Biochemist: A tyrosine sits at the start of a helix in this site on AF_0905, a UPF0292 protein from Archaeoglobus fulgidus. The binder is an antibody Fv, numbered sequentially along each chain.

Target: MEDYKPFFEAIDELKEKSENGWVVVVEGKKDVRSLRAIGVSGEIVVFTGYASTADTLKDRKVIILTDSDAKGMEIEKGLVEALKTYGKIPDVEIKRKIFSNVRKEISKVEEISAFYEKISGIEL

Starting VH and VL: VH: EVQLVQSGAEVKKPGSSVKVSCKASGYTFTDYHISWVRQAPGQGLEWMGRIIPDYGIAYYAQKFQGRVTITADESTSTAYMELSSLRSEDTAVYYCAREGRYGKDWYFDYWGQGTLVTVSS VL: NFMLTQPHSVSESPGKTVTISCTRSSGSIDDDYVKWYQQRPGSAPTTVIYEDNQRPSGVPDRFSGSIDSSSNSASLTISGLKTEDEADYYCQSDDSSLYGWVFGGGTKLTVL

Predicted structure:
């Protein structure tokens, strides 16, 4: 029996931070749509390149929410390093919390809304 | 205009090393990975490794692990590939390529002109 | 890690349609985006398909890409063949286990 409580708690934390001025960085437009569907209401930025994205975000509070796969981890690592040059430490823990108990079912941010609907029974 | 300009052809003896350069221009060098791909005469493309230029994070194909070193110099916008313990089988054209991003996909959108490395005794 | 297998060569007449296959040996073809590159003799490759079925700007719409999950393969289809399409074609996919890339062995297209 899968316990999805940590997943829902991580989603709630994401939504709370988004409402309080944290900018969420994702890999693509489908990820934006998925996060909007589950109620993430704050600013979402699509990754366009390591240096360019970091420069855009250098004065902001940042959550990195790239896919939980090799490419997403690679983007996360590179963006963390790029933001360090501005003295910024982004939140990478919310992504870990979201995917840690569901990695066998989903690995992509764009899959979150459909998965959320499936396990909660809430139509989005 | 994005350009990748590689160093010139080289002739090497077995057992030696070669270092090929790839100078990038026309874009923000630290936005994208650089990959290295080789092609032996009459053969297919073979991926060797990649680097995130600014941070020195490099990944290598298993076949080349231990013999290849990929580096980058942000101040000159130049990537390097060094292959050691050369054998005649390493005779090939060596390409650098930028990993451009379109949508969520990455692909090699710009390539250097290639550098012929000939390994002969 | 895995291999991508392509036919060594294909040929077809001008104006006709050719399909080049790319079969993944392990893991699912659906796990990673497939790219297709065209390489003319003496030149570096250029991209003709990315994201399984998308064309870069400037690539004619007679080039199309597709995925067949049941055969674990991708395909490049070129309709209305022209003599200028004569080239080597490579499929490529991510290799998540190595943070890298895998190329298929390449297919020589001859336009008769």
């Amino acid at each position: 029996m899968e316990d999805y409580k940590p997943f829902f708690e991580a989603i709630d934390e994401l939504k709370e931070k988004s409402e309080n001025g944290w900018v969420v960085v994702v890999e693509g437009k489908k990820d934006v749509r998925s996060l909007r569907a589950i109620g993430v209401s704050g600013e979402i930025v699509v990754f366009t390149g390591y240096a360019s994205t970091a420069d855009t975000l250098k004065d902001r509070k940042v959550i990195i929410l790239t896919d939980s796969d090799a490419k997403g981890m690679e983007i996360e690592k590179g963006l963390v390093e790029a933001l360090k040059t501005y003295g910024k430490i982004p939140d990478v823990e919310i992504k870990r919390k979201i995917f840690s108990n569901v990695r066998k079912e989903i690995s992509k941010v764009e899959e979150i809304s459909a998965f959320y609907e499936k396990i909660s029974g809430i139509e989005l | 205009e994005v350009q990748l300009v590689q160093s010139g052809a080289e002739v090497k003896k077995p057992g030696s090393s070669v270092k090929v350069s790839c100078k990038a221009s026309g874009y923000t060098f630290t936005d994208y990975h650089i990959s290295w791909v080789r092609q032996a005469p009459g053969q297919g493309l073979e991926w060797m490794g990649r680097i995130i230029p600014d941070y020195g994070i490099a990944y290598y194909a298993q076949k080349f692990q231990g013999r290849v070193t990929i580096t980058a110099d942000e101040s000159t916008s130049t990537a390097y590939m060094e292959l050691s313990s050369l054998r005649s089988e390493d005779t090939a054209v060596y390409y650098c390529a930028r990993e451009g991003r379109y949508g969520k996909d990455w692909y090699f959108d710009y390539w250097g002109q290639g550098t012929l490395v000939t390994v002969s005794s | 890690n895995f291999m991508l297998t392509q036919p060594h060569s294909v040929s077809e007449s001008p104006g006709k349609t050719v399909t080049i296959s790319c079969t993944r040996s392990s893991g699912s073809i659906d796990d990673d985006y497939v790219k297709w590159y065209q390489q003319r003799p003496g030149s570096a490759p250029t991209t003709v398909i990315y994201e399984d079925n998308q064309r870069p700007s400037g690539v004619p719409d007679r080039f199309s890409g597709s995925i067949d999950s049941s055969s674990n393969s991708a395909s490049l289809t070129i309709s209305g063949l022209k003599t200028e399409d004569e080239a080597d074609y490579y499929c490529q996919s991510d290799d998540s286990s190595l943070y890298g890339w895998v190329f298929g062995g390449g297919t020589k297209l001859t336009v008769l």

What surrounds that tyrosine?

Structural biologist: Target Y50 meets VH D31, H33 and I52. Nearby, the target offers a hydrophobic patch at F47 and I75, charges at K71 and E74, and a cluster of acidic side chains. All the structures and binding outcomes here are computed predictions, not measurements.

Biochemist: Take each mutant against the parent, meaning the best design so far. What would you expect VH K104R to do to binding?

Structural biologist: Weaken it greatly, by prediction. The lysine, in CDR-H3, lies against target E27 and G28 and forms salt bridges with target D31, D67 and E110. With arginine, no reliable pose emerges. The charge is unchanged, so I infer that the broader guanidinium group fits this acidic cluster poorly.

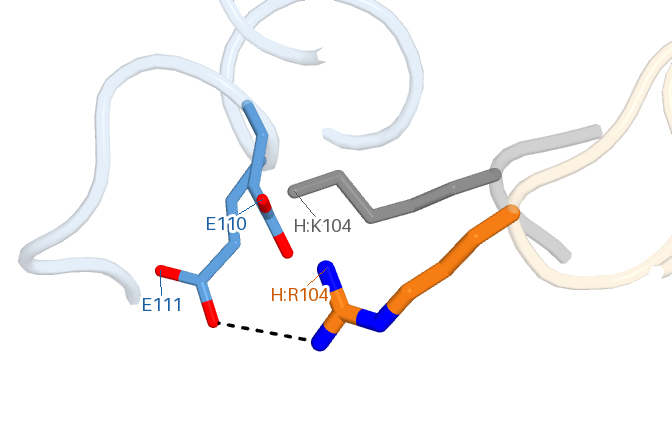
VH K104R near target E110 and E111, with the parent laid onto the mutant's pose, the old side chain gray, the new one orange and target residues blue. Here and below, any dashes link polar atoms that lie close in one sampled model; a bond that most other predictions lack is treated as absent in the text.

Biochemist: Give me a call on VH K104A: keep, cut or indifferent?

Structural biologist: Cut; predicted binding is far worse. Alanine has neither the reach nor the charge for those salt bridges, and the binder's placement is again uncertain. Both results suggest that lysine's shape and charge matter together.

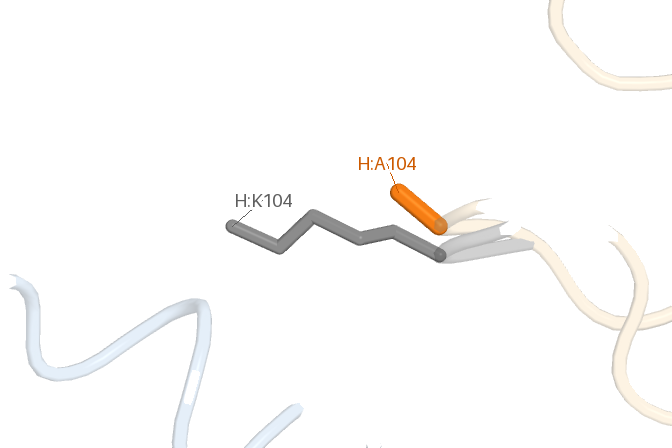
VH K104A, with the parent laid onto the mutant's pose and no target residue near enough to draw.

Biochemist: How is binding affected by VH Y55S?

Structural biologist: Very negatively, in the prediction. This CDR-H2 tyrosine rests on target E81 and A82, along a helix. Serine is probably too small to cover that surface, though the mutant has no dependable pose to confirm it.

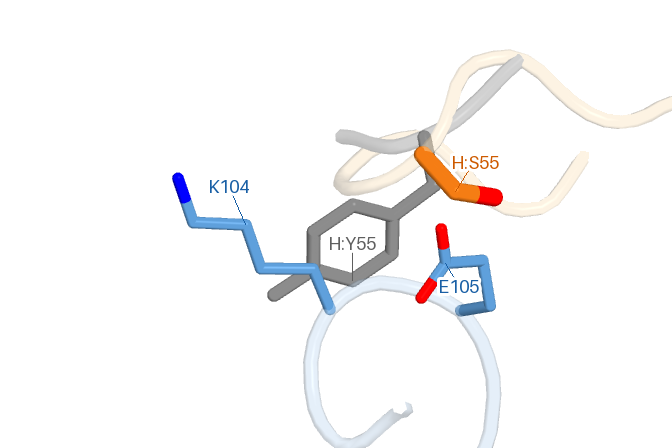
VH Y55S near target K104 and E105, with the parent overlaid on the mutant's pose.

Biochemist: Does VH D31Y impair binding?

Structural biologist: Yes, modelled binding is severely impaired. This CDR-H1 aspartate touches target G49 and hydrogen-bonds to the backbone of target Y50, A51 and S52, plus the S52 side chain. A small carboxylate suits the exposed amides at a helix's start. Tyrosine presumably cannot cap the helix that way, and the mutant's contacts are too uncertain to describe.

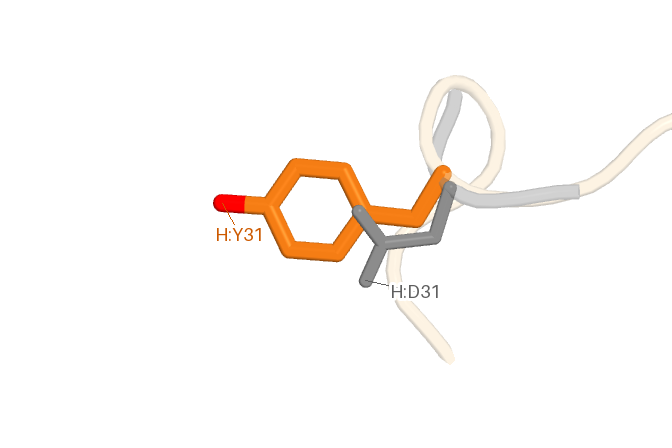
VH D31Y, with the parent overlaid on the mutant's pose and no target residue within drawing range.

Biochemist: Does the Fv bind better with VL D94F?

Structural biologist: Yes, it is predicted to bind far better, and this mutant becomes the parent. At this CDR-L3 position, both residues lie against target K71, but a phenyl ring may suit the lysine's hydrocarbon stem better. Target K71 also gains a salt bridge with VL D32 and trades one positive neighbour, VH R50, for another, VL K35, while VH R101 loses its packing against target E27. The rearrangement around the lysine may contribute too.

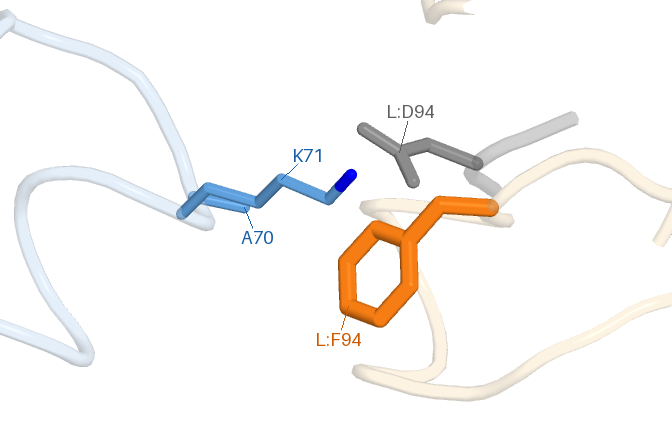
VL D94F beside target A70 and K71.

Biochemist: Say whether VH R50K hurts or helps.

Structural biologist: It hurts predicted binding badly. Yet lysine keeps the arginine's salt bridge to target E74, and new contacts appear: VH Y32 with the target T48 backbone, VH D54 with target G78, and VL Y99 with target E74. The contacts don't explain this loss.

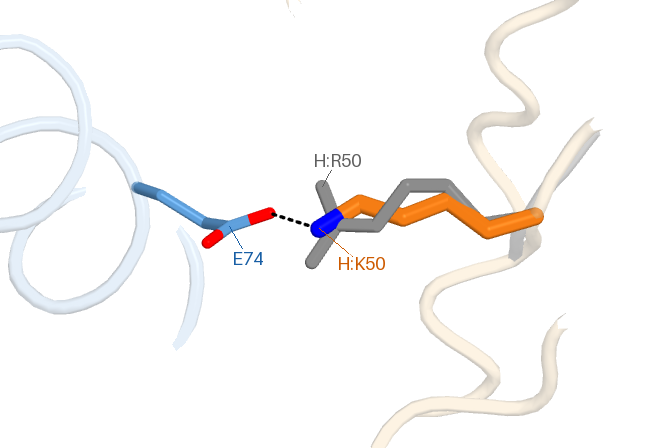
VH R50K beside target E74.

Biochemist: What would you expect from VH R101H, if anything?

Structural biologist: Probably weaker binding, though that prediction carries some doubt. In the parent, this CDR-H3 arginine hydrogen-bonds to the backbone of target E27, pairs with its carboxylate and leans on target F47. Histidine keeps only the F47 contact, perhaps for lack of reach. Elsewhere, VH Y55 and W106 gain contacts, while VH I52 loses target Y50. The parent stays.

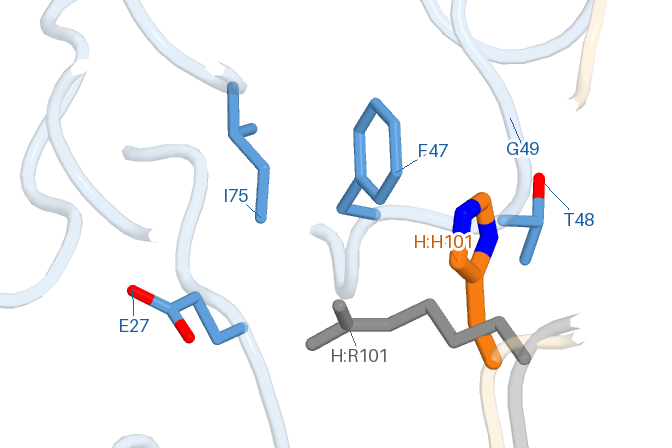
VH R101H among target E27, F47, T48, G49 and I75.

Biochemist: And VH R101Y: keep, cut or indifferent?

Structural biologist: Keep; computed binding improves, so it joins VL F94 in the parent. Tyrosine gives up the salt bridge but retains the hydrogen bond to the target E27 backbone, and covers target I75 as well as F47. It seems to combine the reach histidine lacks with a ring suited to that hydrophobic patch. Among other shifts, VH W106 meets target Y50 and VL Y99 leaves target E74.

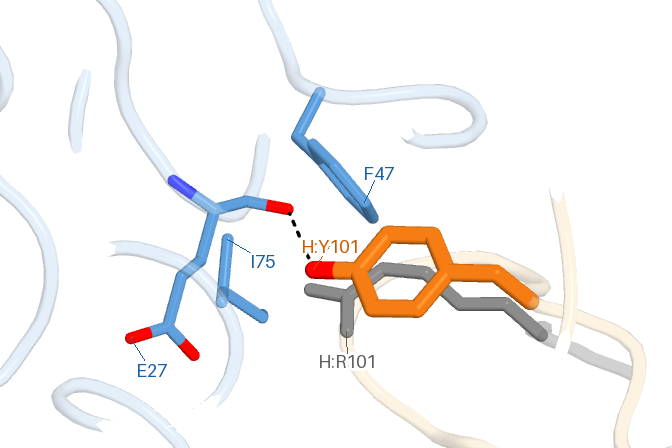
VH R101Y beside target E27, F47 and I75.

Biochemist: How does binding respond to VH I57Q?

Structural biologist: Positively in the prediction, but only slightly, and the substitution is carried forward. In the parent, this CDR-H2 isoleucine has no consistent target contact. Glutamine just grazes target K77, and VL Y99 regains target E74. A polar side chain may be more comfortable at this edge, but the contacts say little.

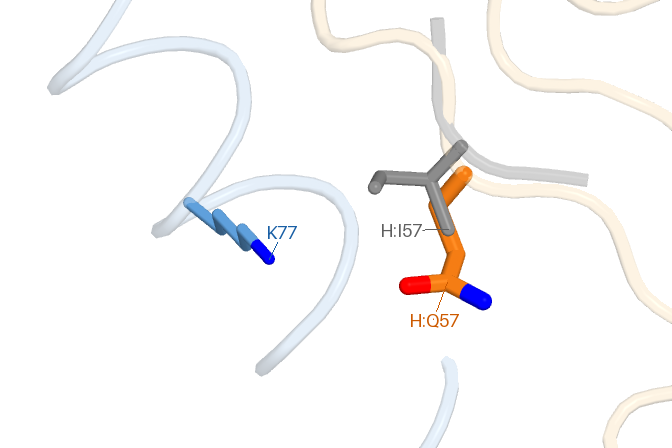
VH I57Q beside target K77.

Biochemist: Is binding impaired by VH D54I?

Structural biologist: No, predicted binding is about unchanged, so the parent stands. The CDR-H2 aspartate touches target Y50 and G78, whereas isoleucine touches target Y50, E81 and A82. Neighbouring VH Y55 loses target E81, so the gains and losses may cancel.

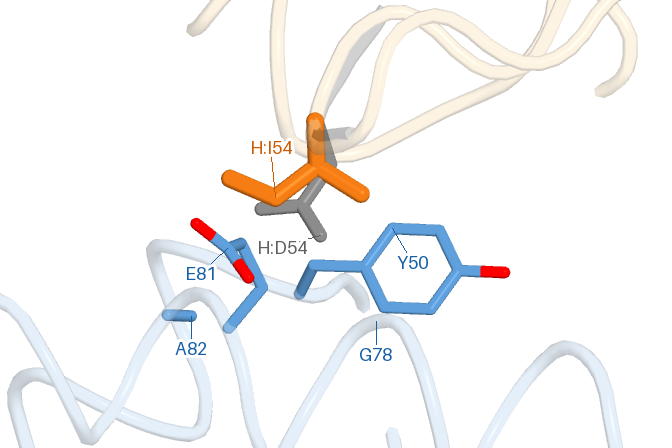
VH D54I among target Y50, G78, E81 and A82.

Biochemist: Is binding any better with VL F94W?

Structural biologist: No, it is modelled as about the same, and phenylalanine stays. Either ring lies against target K71, which suggests the smaller one already supplies the useful surface. A new hydrogen bond from VH Y55 to the target E74 backbone brings no evident benefit.

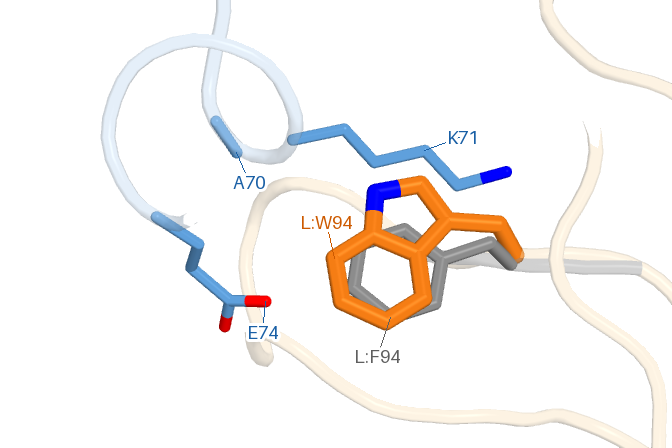
VL F94W beside target A70, K71 and E74.

Biochemist: Does VH D54L help or hurt?

Structural biologist: Neither, by prediction, so it isn't kept. Leucine preserves the aspartate's contacts with target Y50 and G78 and adds target A82. Apparently the negative charge is dispensable here, and a hydrophobic replacement offers no net advantage.

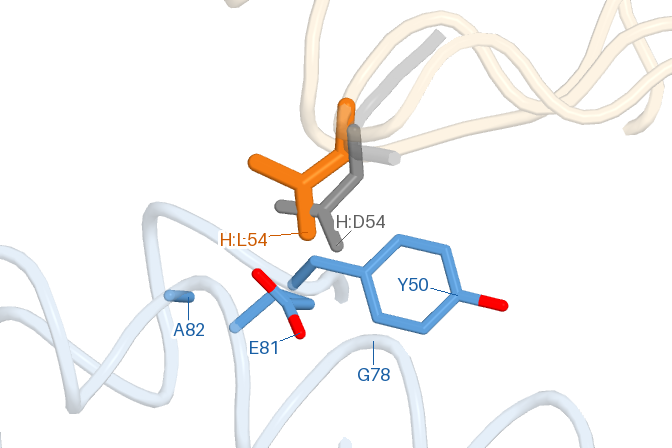
VH D54L among target Y50, G78, E81 and A82.

Biochemist: What should VH D54W do to the strength of binding?

Structural biologist: Next to nothing is expected, and aspartate remains. Tryptophan extends the contacts from target Y50 and G78 to target A51 and A82, and hydrogen-bonds to the G78 backbone. Meanwhile, VH Y55 changes partners and VH W106 loses target Y50 and K71. The large ring may be redistributing contacts more than adding to the interface.

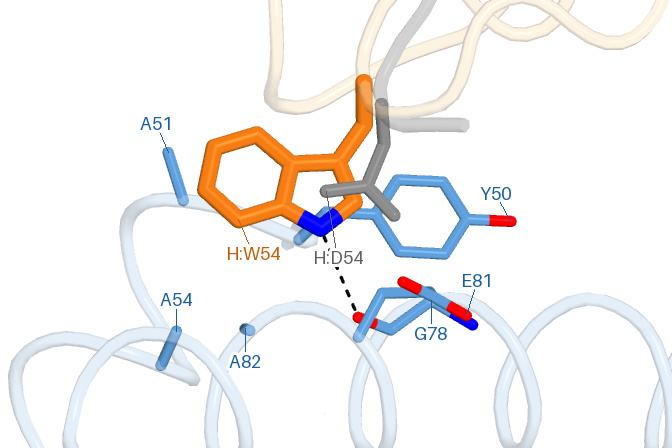
VH D54W among target Y50, A51, A54, G78, E81 and A82.

Biochemist: What's your call on VH I52W?

Structural biologist: Cut; computed binding worsens sharply. The isoleucine sits against target Y50 and E74, and with tryptophan the Fv cannot be placed with confidence. My inference is that the space between those target residues is too tight for an indole.

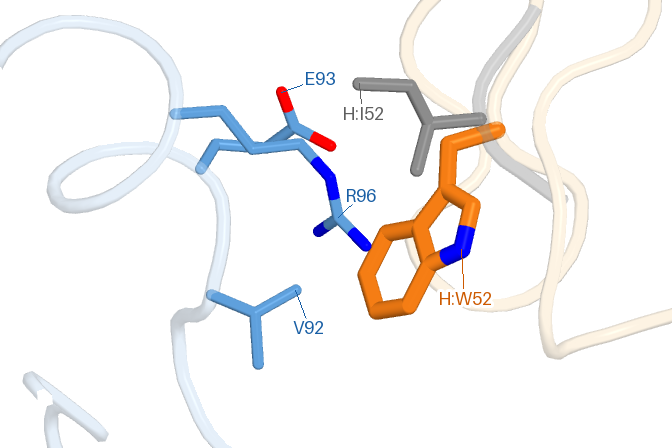
VH I52W near target V92, E93 and R96, with the parent overlaid on the mutant's pose.

Biochemist: Which design comes out best overall?

Structural biologist: The one carrying VL D94F, VH R101Y and VH I57Q. It is predicted to bind far better than the start, with a confidently modelled interface.

Its sequence: VH: EVQLVQSGAEVKKPGSSVKVSCKASGYTFTDYHISWVRQAPGQGLEWMGRIIPDYGQAYYAQKFQGRVTITADESTSTAYMELSSLRSEDTAVYYCAREGYYGKDWYFDYWGQGTLVTVSS VL: NFMLTQPHSVSESPGKTVTISCTRSSGSIDDDYVKWYQQRPGSAPTTVIYEDNQRPSGVPDRFSGSIDSSSNSASLTISGLKTEDEADYYCQSFDSSLYGWVFGGGTKLTVL

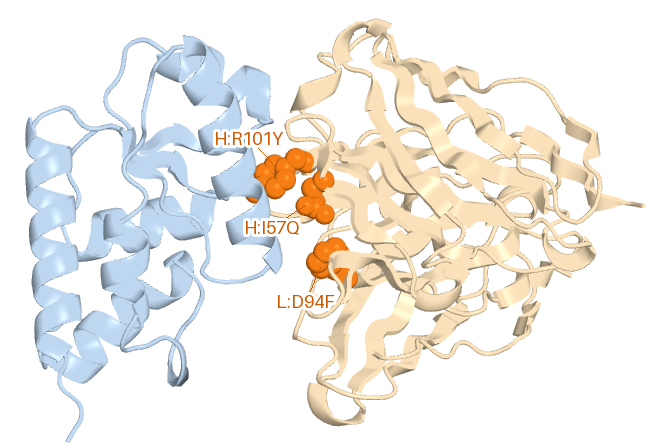
The whole final complex, with the target pale blue, the binder pale orange and the side chains that differ from the start as orange spheres.

Biochemist: So what does this target want from a binder?

Structural biologist: The predictions favor specific charged residues: lysine at VH 104 for the target's acidic cluster, aspartate at VH 31 for the helix beginning at target Y50, and arginine at VH 50 opposite target E74. They also favor aromatic rings: phenylalanine or tryptophan at VL 94 against target K71, tyrosine at VH 101 over target F47 and I75, and tyrosine at VH 55 along the helix bearing target E81. Glutamine has a small edge at VH 57, while VH 54 accepts larger hydrophobic residues without gain.

They argue against bulky rings at VH 31 or 52, against shrinking VH 55 or 104, and probably against histidine at VH 101. They also warn against exchanging lysine and arginine at VH 50 or 104, where matching the charge is not enough.